Q: A proline lying in a strand, ringed by antibody side chains, marks this site on a GAF domain-containing protein from Herbidospora.

The target sequence: MSGPGVEFLLANVLQGVADLSGVDGAALRLLDDTDRLRMVGATDEDGWVLERAGCSALSVPLIEGREVIGELTLYTHERHEWSRSEVEKGARLGELVVVALEAMAGGRTESSASGQVR

The starting antibody Fv: VH: QVQLVQSGAEVKKPGSSVKVSCKASGGTLSRYGISWVRQAPGQGLEWMGGIIPVFGTLNYAQKFQGRVTITADESTSTAYMELSSLRSEDTAVYYCARGSPVKGGYIRRLLAALDIWGQGTTVTVSS VL: QSALTQPASVSASPGQSITISCTGTSSDVGYYDLVSWYQQHPGKAPKLLIFDVSTRPSGVSHRFSGSKSGNTASLTISGLQAEDEADYYCSSLDSSDKLVFGTGTKVTVL

This is the structural model for those sequences.
């Protein structure tokens, strides 16, 4: 189930995460059924190519239940040393991203089943 | 029920290398941190390093940097630890252990809370 | 980096409570809330008792509890039983993301 709506919603979530973190951008990778990380969204072009010189990145594992499901990457376009408080905030935002991903999957199912959307 | 099964005991000469395997049965290793911990006779636990395969993360204890190589084969759910330039003080039981994924961490935290342990592999380096 | 400091041994009678300390620095025990405790019976692999300072994994008795203040973490074993006689190790992730174990504590049930 792919489409412009899911991609647009994900981009908005990632932009919100970047804004709340005070970073230049965010990127999301999810594990596929072969346990390879696949980029599924980013706030900008630099998020799609995180190996750019001069960027700094903080990687946050995404955990659902007791399993790693992906990676949220917060990045700056310049060298940055990540403080403990920034790391902890990033971890909390990762938890919110997992909740958002669950809602996107469940919301599509609920919309299809009930036809009730506010 | 996941179990970690390690390769059998080894007797080695000083200056050689040893490679210990750690296979997950009943599950996979790729989404978990796998740490290697050793214990010399009558001594405490000593962390050597670990790997998180899906993130490509490798982390070695400073003491072993340059002598230890940790790898994983995701297709067989097997992790490996190779220690080179063996000395008599490397005589120990070598454990692999799986980190427990917990909410609210960052990637290297996955190497820390070791909830499933292999049975241990005795390596004896004879002088 | 030195091992985290634990008492070499602690003993008590069945039914009593004991507390094992684990003292590090602001760069390890005091840096994150990532302290774990392990129990090891002779000839056996370690078993995780506590992680994240105070969280018990499923299947671990509520008689085991953990806490931390400053650079010192503590494991408390209440209602001491004969099977609790074992070696106990703390561990912490340090500020350089290295895992550091404690020196170990032998618990003897009198």
């Amino acid at each position: 189930m792919s489409g412009p709506g899911v991609e647009f919603l994900l981009a908005n979530v990632l932009q919100g995460v970047a804004d709340l973190s005070g970073v230049d951008g965010a990127a999301l990778r999810l594990l596929d059924d072969t346990d390879r990380l696949r980029m599924v969204g980013a706030t900008d072009e630099d998020g799609w190519v995180l190996e750019r010189a001069g960027c700094s990145a903080l990687s946050v594992p995404l955990i659902e239940g007791r399993e790693v499901i992906g990676e949220l990457t917060l990045y700056t376009h310049e060298r940055h040393e990540w403080s403990r408080s920034e790391v902890e905030k990033g971890a909390r935002l990762g938890e919110l991203v997992v909740v958002a991903l669950e809602a996107m999957a469940g919301g599509r199912t609920e919309s299809s089943a009930s036809g009730q959307v506010r | 029920q996941v179990q970690l099964v390690q390769s059998g005991a080894e007797v080695k000469k000083p200056g050689s290398s040893v490679k210990v395997s750690c296979k997950a049965s009943g599950g996979t290793l790729s989404r978990y941190g796998i740490s290697w911990v050793r214990q010399a006779p009558g001594q405490g636990l000593e962390w050597m390093g670990g790997i998180i395969p899906v993130f490509g993360t490798l982390n070695y204890a400073q003491k072993f940097q340059g002598r230890v190589t940790i790898t994983a084969d995701e297709s067989t759910s097997t992790a490996y630890m190779e220690l080179s330039s063996l000395r008599s003080e490397d005589t120990a039981v070598y454990y692999c252990a799986r980190g427990s994924p917990v909410k609210g961490g960052y990637i290297r935290r996955l190497l820390a809370a070791l909830d499933i342990w292999g049975q241990g592999t005795t390596v004896t380096v004879s002088s | 980096q030195s091992a985290l400091t634990q008492p070499a041994s602690v003993s008590a009678s069945p039914g009593q409570s004991i507390t094992i300390s684990c003292t590090g620095t602001s760069s390890d025990v005091g840096y994150y809330d990532l302290v774990s405790w392990y129990q090891q019976h002779p000839g056996k692999a370690p078993k995780l008792l506590i992680f994240d300072v105070s969280t018990r994994p499923s299947g671990v008795s509520h008689r085991f509890s953990g806490s931390k203040s400053g650079n010192t973490a503590s494991l408390t074993i209440s209602g001491l039983q004969a099977e609790d006689e074992a070696d106990y190790y703390c561990s912490s992730l340090d500020s350089s993301d290295k895992l550091v174990f404690g020196t170990g504590t032998k618990v003897t049930v009198l």

How do they meet?

A: Numbering runs sequentially along each chain, and antibody residues are always marked heavy or light. Heavy Phe55, Ile107 and Leu110 surround that proline, the target's Pro61. Heavy Arg31 forms salt bridges with target Asp35 and Glu67, while heavy Tyr106 and light Tyr31 and Tyr32 meet the target helix bearing Arg84 and Val87. All structures and binding effects here come from computed models of the interface, not from measurement.

Q: Does swapping heavy arginine 109 to tryptophan weaken binding?

A: No, it is predicted to strengthen it, and the swap is kept. The arginine has no stable partner, whereas the tryptophan rests against target Val87. Covering that nonpolar helix residue with a broad ring plausibly outweighs the loss of a backbone hydrogen bond from heavy Gly104 to target Glu95.

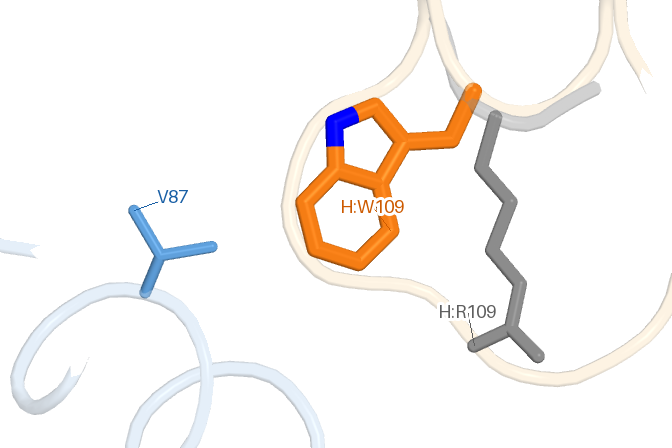
Heavy arginine 109 to tryptophan beside Val87, with the old side chain gray, the new one orange and the target blue. Throughout, dashed lines are the polar contacts of just the one model drawn; the description keeps to bonds found in a majority of the models.

Q: What is the net effect of heavy tyrosine 106 to phenylalanine with heavy aspartate 115 to tyrosine?

A: A predicted loss against the best design so far, so neither stays. Heavy Phe106 keeps target Leu58 but lets go of Val87, and heavy Tyr115 gives up the aspartate's salt bridge to target Arg66. Either swap could be responsible.

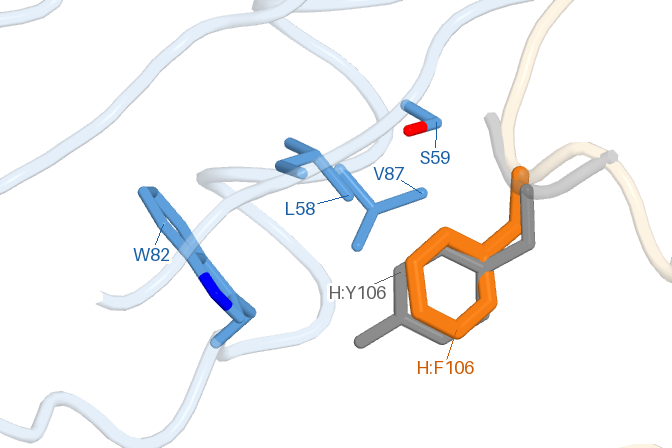
Heavy tyrosine 106 to phenylalanine, with target Leu58, Ser59, Trp82 and Val87.

Q: Should heavy phenylalanine 55 to tryptophan, paired with heavy lysine 103 to valine, be avoided?

A: As a pair, yes: predicted binding drops. The tryptophan keeps most of the old ring's contacts and adds a hydrogen bond to target Glu71, but loses Gly70. The short, uncharged valine only grazes target Glu95, where the lysine packs. The two effects cannot be separated.

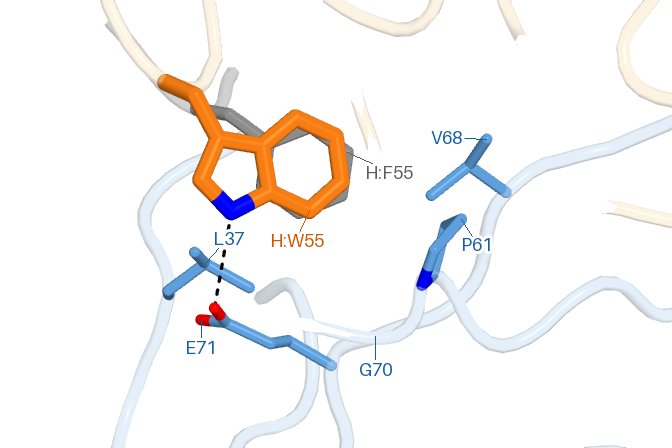
Heavy phenylalanine 55 to tryptophan among target Leu37, Pro61, Val68, Gly70 and Glu71.

Q: How does heavy arginine 31 to asparagine, with heavy valine 54 to threonine, compare with the best design so far?

A: It is predicted to underperform badly, with no reliable placement on the target. Asparagine lacks the charge for the salt bridges to target Asp35 and Glu67, and threonine puts a hydroxyl where valine meets target Leu31. Both may matter.

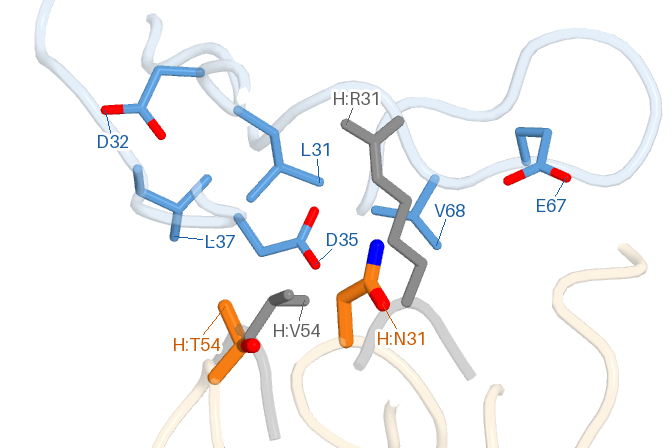
Heavy arginine 31 to asparagine and valine 54 to threonine, near target Leu31, Asp35 and Glu67.

Q: Does heavy tryptophan 109 to valine make a weaker binder?

A: Yes, in the prediction, so tryptophan stays. The contact with target Val87 disappears, and heavy Tyr106 comes off target Leu58. Valine is nonpolar too, but apparently too short to reach the helix.

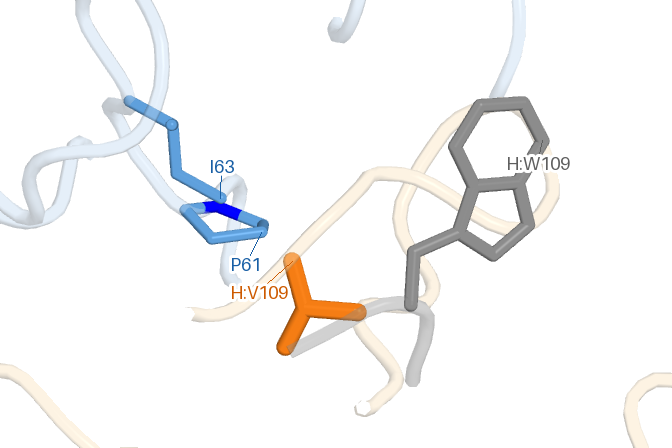
Heavy tryptophan 109 to valine near target Pro61 and Ile63, with the old binder laid onto the new pose.

Q: What is the net effect of heavy serine 100 to leucine?

A: Essentially none is predicted, and serine remains. Target Arg66 loses both the serine's hydrogen bond and its salt bridge with heavy Asp115, while heavy Leu110 gains contact with target Val68. Those polar links seem dispensable or easily offset.

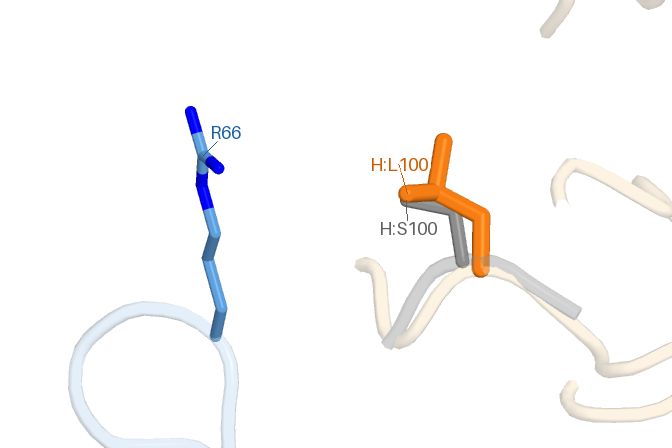
Heavy serine 100 to leucine beside target Arg66.

Q: Should heavy tyrosine 106 to glutamine be avoided?

A: No, it boosts predicted binding and is carried forward. Glutamine retains target Val87 but loses Leu58. Elsewhere, heavy Leu110 meets target Val68, light Tyr32 meets Glu88, and the light Gly30 backbone hydrogen-bonds to Arg84. A slimmer, neutral side chain may let both chains settle closer.

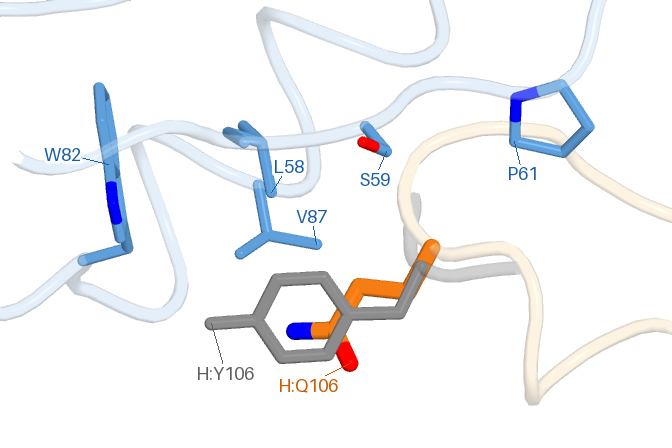
Heavy tyrosine 106 to glutamine, with target Leu58, Ser59, Pro61, Trp82 and Val87.

Q: How do heavy glycine 104 to alanine and light threonine 55 to lysine fare together?

A: They probably outperform the best design so far, and both are kept. The alanine's methyl sits against target Pro61, which glycine only brushes, and heavy Tyr32 gains a hydrogen bond to target Glu67. Light position 55 has no lasting contact before or after. Filling a small gap is a plausible explanation, but neither swap appears alone.

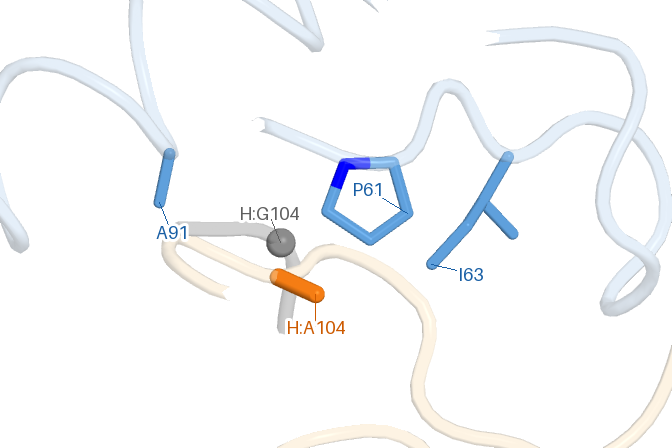
Heavy glycine 104 to alanine near target Pro61, Ile63 and Ala91.

Q: Does heavy isoleucine 107 to valine weaken binding?

A: Yes, the predicted drop is large, and isoleucine stays. It lies against target Ser59 and Pro61, while valine, just one carbon smaller, merely skims Ala57. Heavy Gln106 and Trp109 also lose helix contacts, suggesting that the isoleucine seats the surrounding CDR-H3 loop.

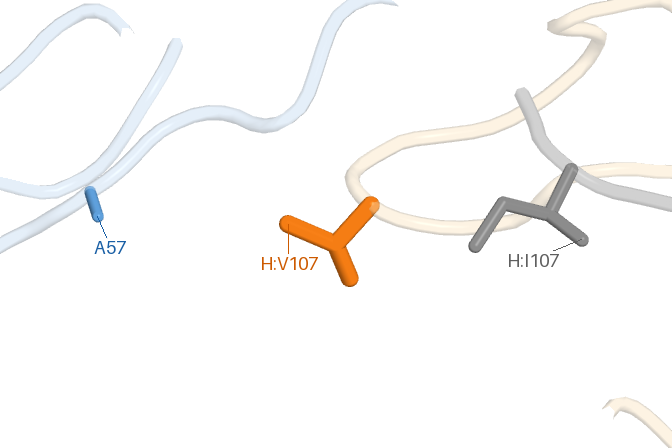
Heavy isoleucine 107 to valine near target Ala57, with the old binder laid onto the new pose.

Q: What is the net effect of heavy arginine 31 to glycine with light aspartate 33 to asparagine?

A: A large predicted loss, with no dependable pose, so both are dropped. Glycine cannot replace the arginine's salt bridges to target Asp35 and Glu67 or its packing against Leu31. The light aspartate hardly meets target Glu88, so the arginine is the likelier cause, though this round cannot prove it.

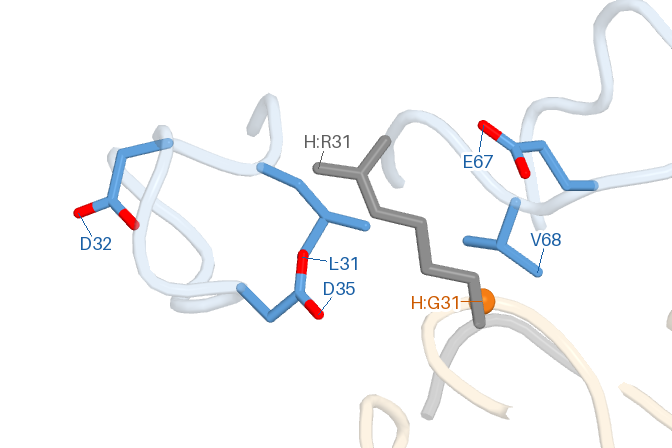
Heavy arginine 31 to glycine, laid onto the earlier pose near target Leu31, Asp35 and Glu67.

Q: Should heavy isoleucine 107 to serine be avoided?

A: Yes, predicted binding falls sharply. The small, polar serine holds neither target Ser59 nor Pro61, and the antibody shifts. New hydrogen bonds to the target backbone at Arg66 and Trp82 do not compensate. As with valine, the missing nonpolar bulk seems to matter.

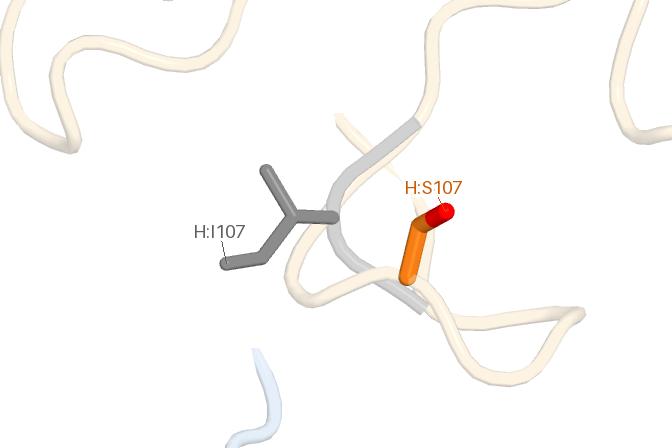
Heavy isoleucine 107 to serine, with the old binder laid onto the new pose and no target residue close enough to draw.

Q: How does heavy glutamine 106 to arginine compare with the best design so far?

A: It is expected to underperform by a wide margin, and no trustworthy pose emerges. Glutamine, which stays, now nestles against both target Leu58 and Val87. A longer, charged side chain probably fits poorly between those nonpolar residues.

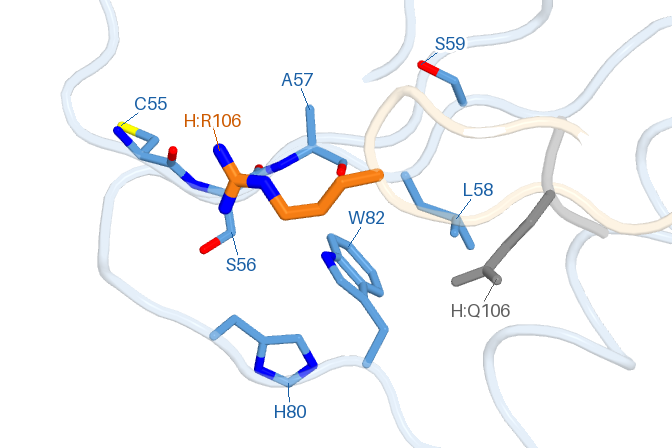
Heavy glutamine 106 to arginine, laid onto the earlier pose near target Ala57, Leu58, Ser59 and Trp82.

Q: Does heavy tryptophan 109 to glycine make a weaker binder?

A: Yes, a much weaker one in the prediction. The ring by now covers target Val87 and Ala91, and glycine reaches neither. Heavy Lys103 also leaves Ala91. Arginine, valine and glycine all miss the helix from here, which argues for the broad ring.

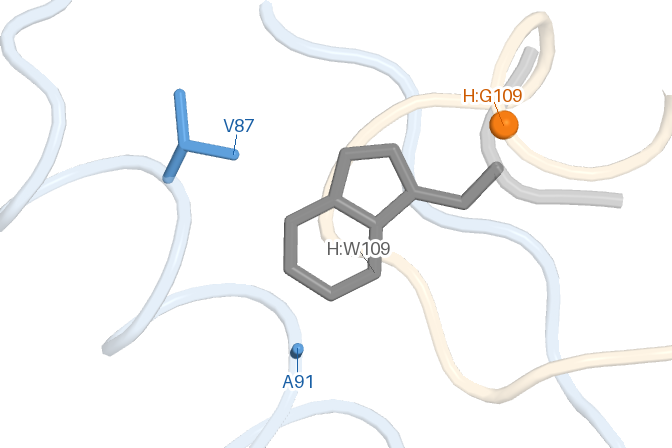
Heavy tryptophan 109 to glycine, with target Val87 and Ala91.

Q: What is the net effect of heavy glycine 105 to tryptophan?

A: A large predicted loss, so glycine remains. It sits lightly between the target's Leu58 to Pro61 strand and the helix. Tryptophan gains packing on target Glu88 and Ala91, but hydrogen bonds to target Asp32, Arg66 and Glu67 vanish. The ring probably wedges the loop out of place.

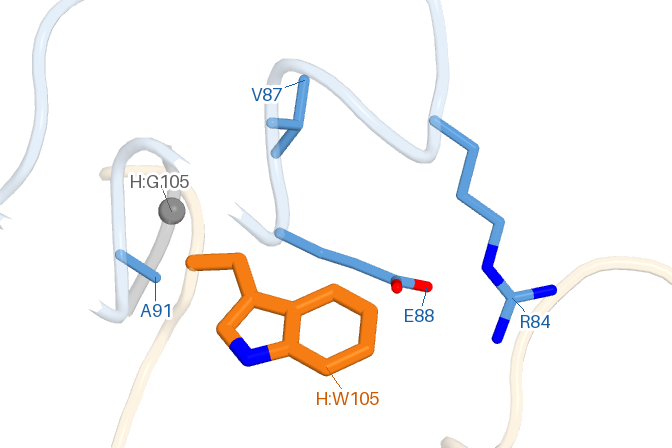
Heavy glycine 105 to tryptophan beside target Arg84, Val87, Glu88 and Ala91.

Q: Should heavy valine 102 to isoleucine, with heavy glycine 105 to alanine, be avoided?

A: Yes, together they lower predicted binding. The isoleucine, like the valine, only skirts target Ile63 and Arg66. The alanine presses on target Val87 and Ala91, while heavy Tyr32 loses Glu67. Even a methyl may crowd this spot, though the pairing leaves that uncertain.

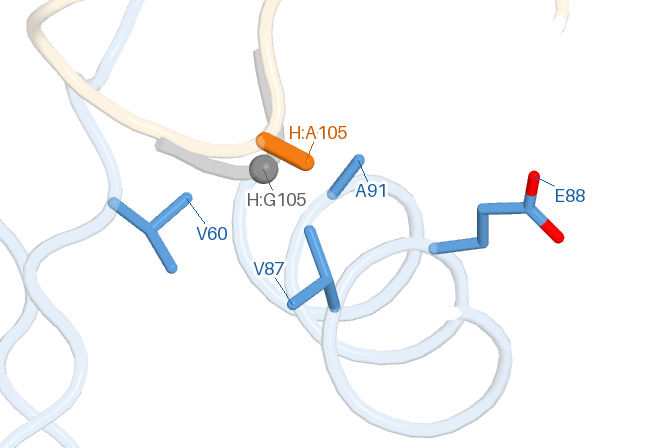
Heavy glycine 105 to alanine, with target Val60, Val87, Glu88 and Ala91.

Q: How does light tyrosine 31 to arginine compare with the best design so far?

A: It probably matches it, and tyrosine is retained. The ring's packing on target Arg84 goes, but the backbone hydrogen bond survives. That bond needs no particular side chain, which may explain the tolerance.

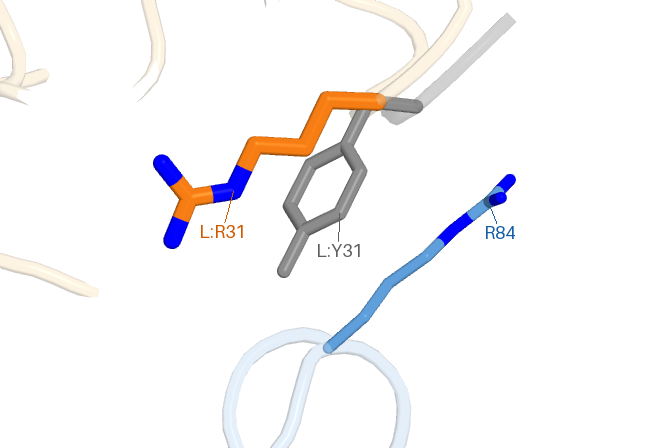
Light tyrosine 31 to arginine beside target Arg84.

Q: Does heavy phenylalanine 55 to tyrosine weaken binding?

A: No, it is predicted to be about equivalent, and phenylalanine stays. Both rings contact target Leu37, Pro61, Val68 and Glu71. The hydroxyl adds a hydrogen bond to the backbone of target Gly70, perhaps only repaying the cost of shedding water.

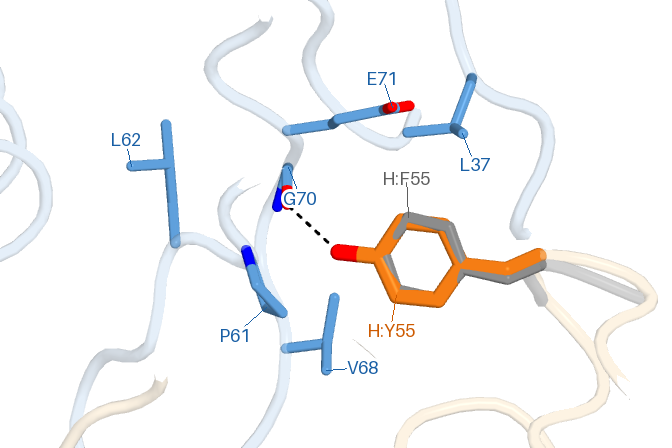
Heavy phenylalanine 55 to tyrosine among target Leu37, Pro61, Val68, Gly70 and Glu71.

Q: Which design is best overall?

A: The one combining heavy Ala104, Gln106 and Trp109 with light Lys55. It is predicted to bind far better than the start, with a confidently modelled interface.

Its sequence: VH: QVQLVQSGAEVKKPGSSVKVSCKASGGTLSRYGISWVRQAPGQGLEWMGGIIPVFGTLNYAQKFQGRVTITADESTSTAYMELSSLRSEDTAVYYCARGSPVKAGQIRWLLAALDIWGQGTTVTVSS VL: QSALTQPASVSASPGQSITISCTGTSSDVGYYDLVSWYQQHPGKAPKLLIFDVSKRPSGVSHRFSGSKSGNTASLTISGLQAEDEADYYCSSLDSSDKLVFGTGTKVTVL

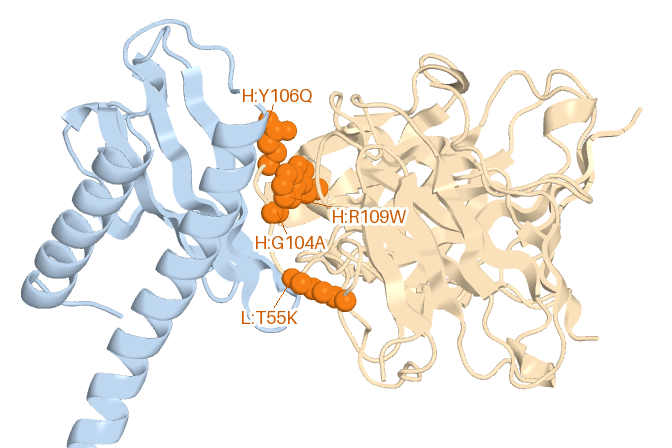
The final complex, with the target pale blue, the binder pale orange and side chains that differ from the start as orange spheres.

Q: What does this target want from a binder?

A: The predictions favor close nonpolar cover around target Pro61: isoleucine at heavy 107 and phenylalanine or tyrosine at heavy 55, alongside heavy Leu110 and Ala104. On the helix they favor tryptophan at heavy 109 over target Val87 and Ala91, neutral glutamine at heavy 106, and glycine in the narrow space at heavy 105. Arginine at heavy 31 appears to suit target Asp35 and Glu67, though it is only ever replaced alongside another swap. Heavy 100 and light 31 each tolerate a very different side chain.

The predictions count against shrinking heavy 107 or 109, adding bulk at heavy 105 and placing arginine at heavy 106. An extra contact is not enough in itself, and seems to help only when the rest of the interface stays seated.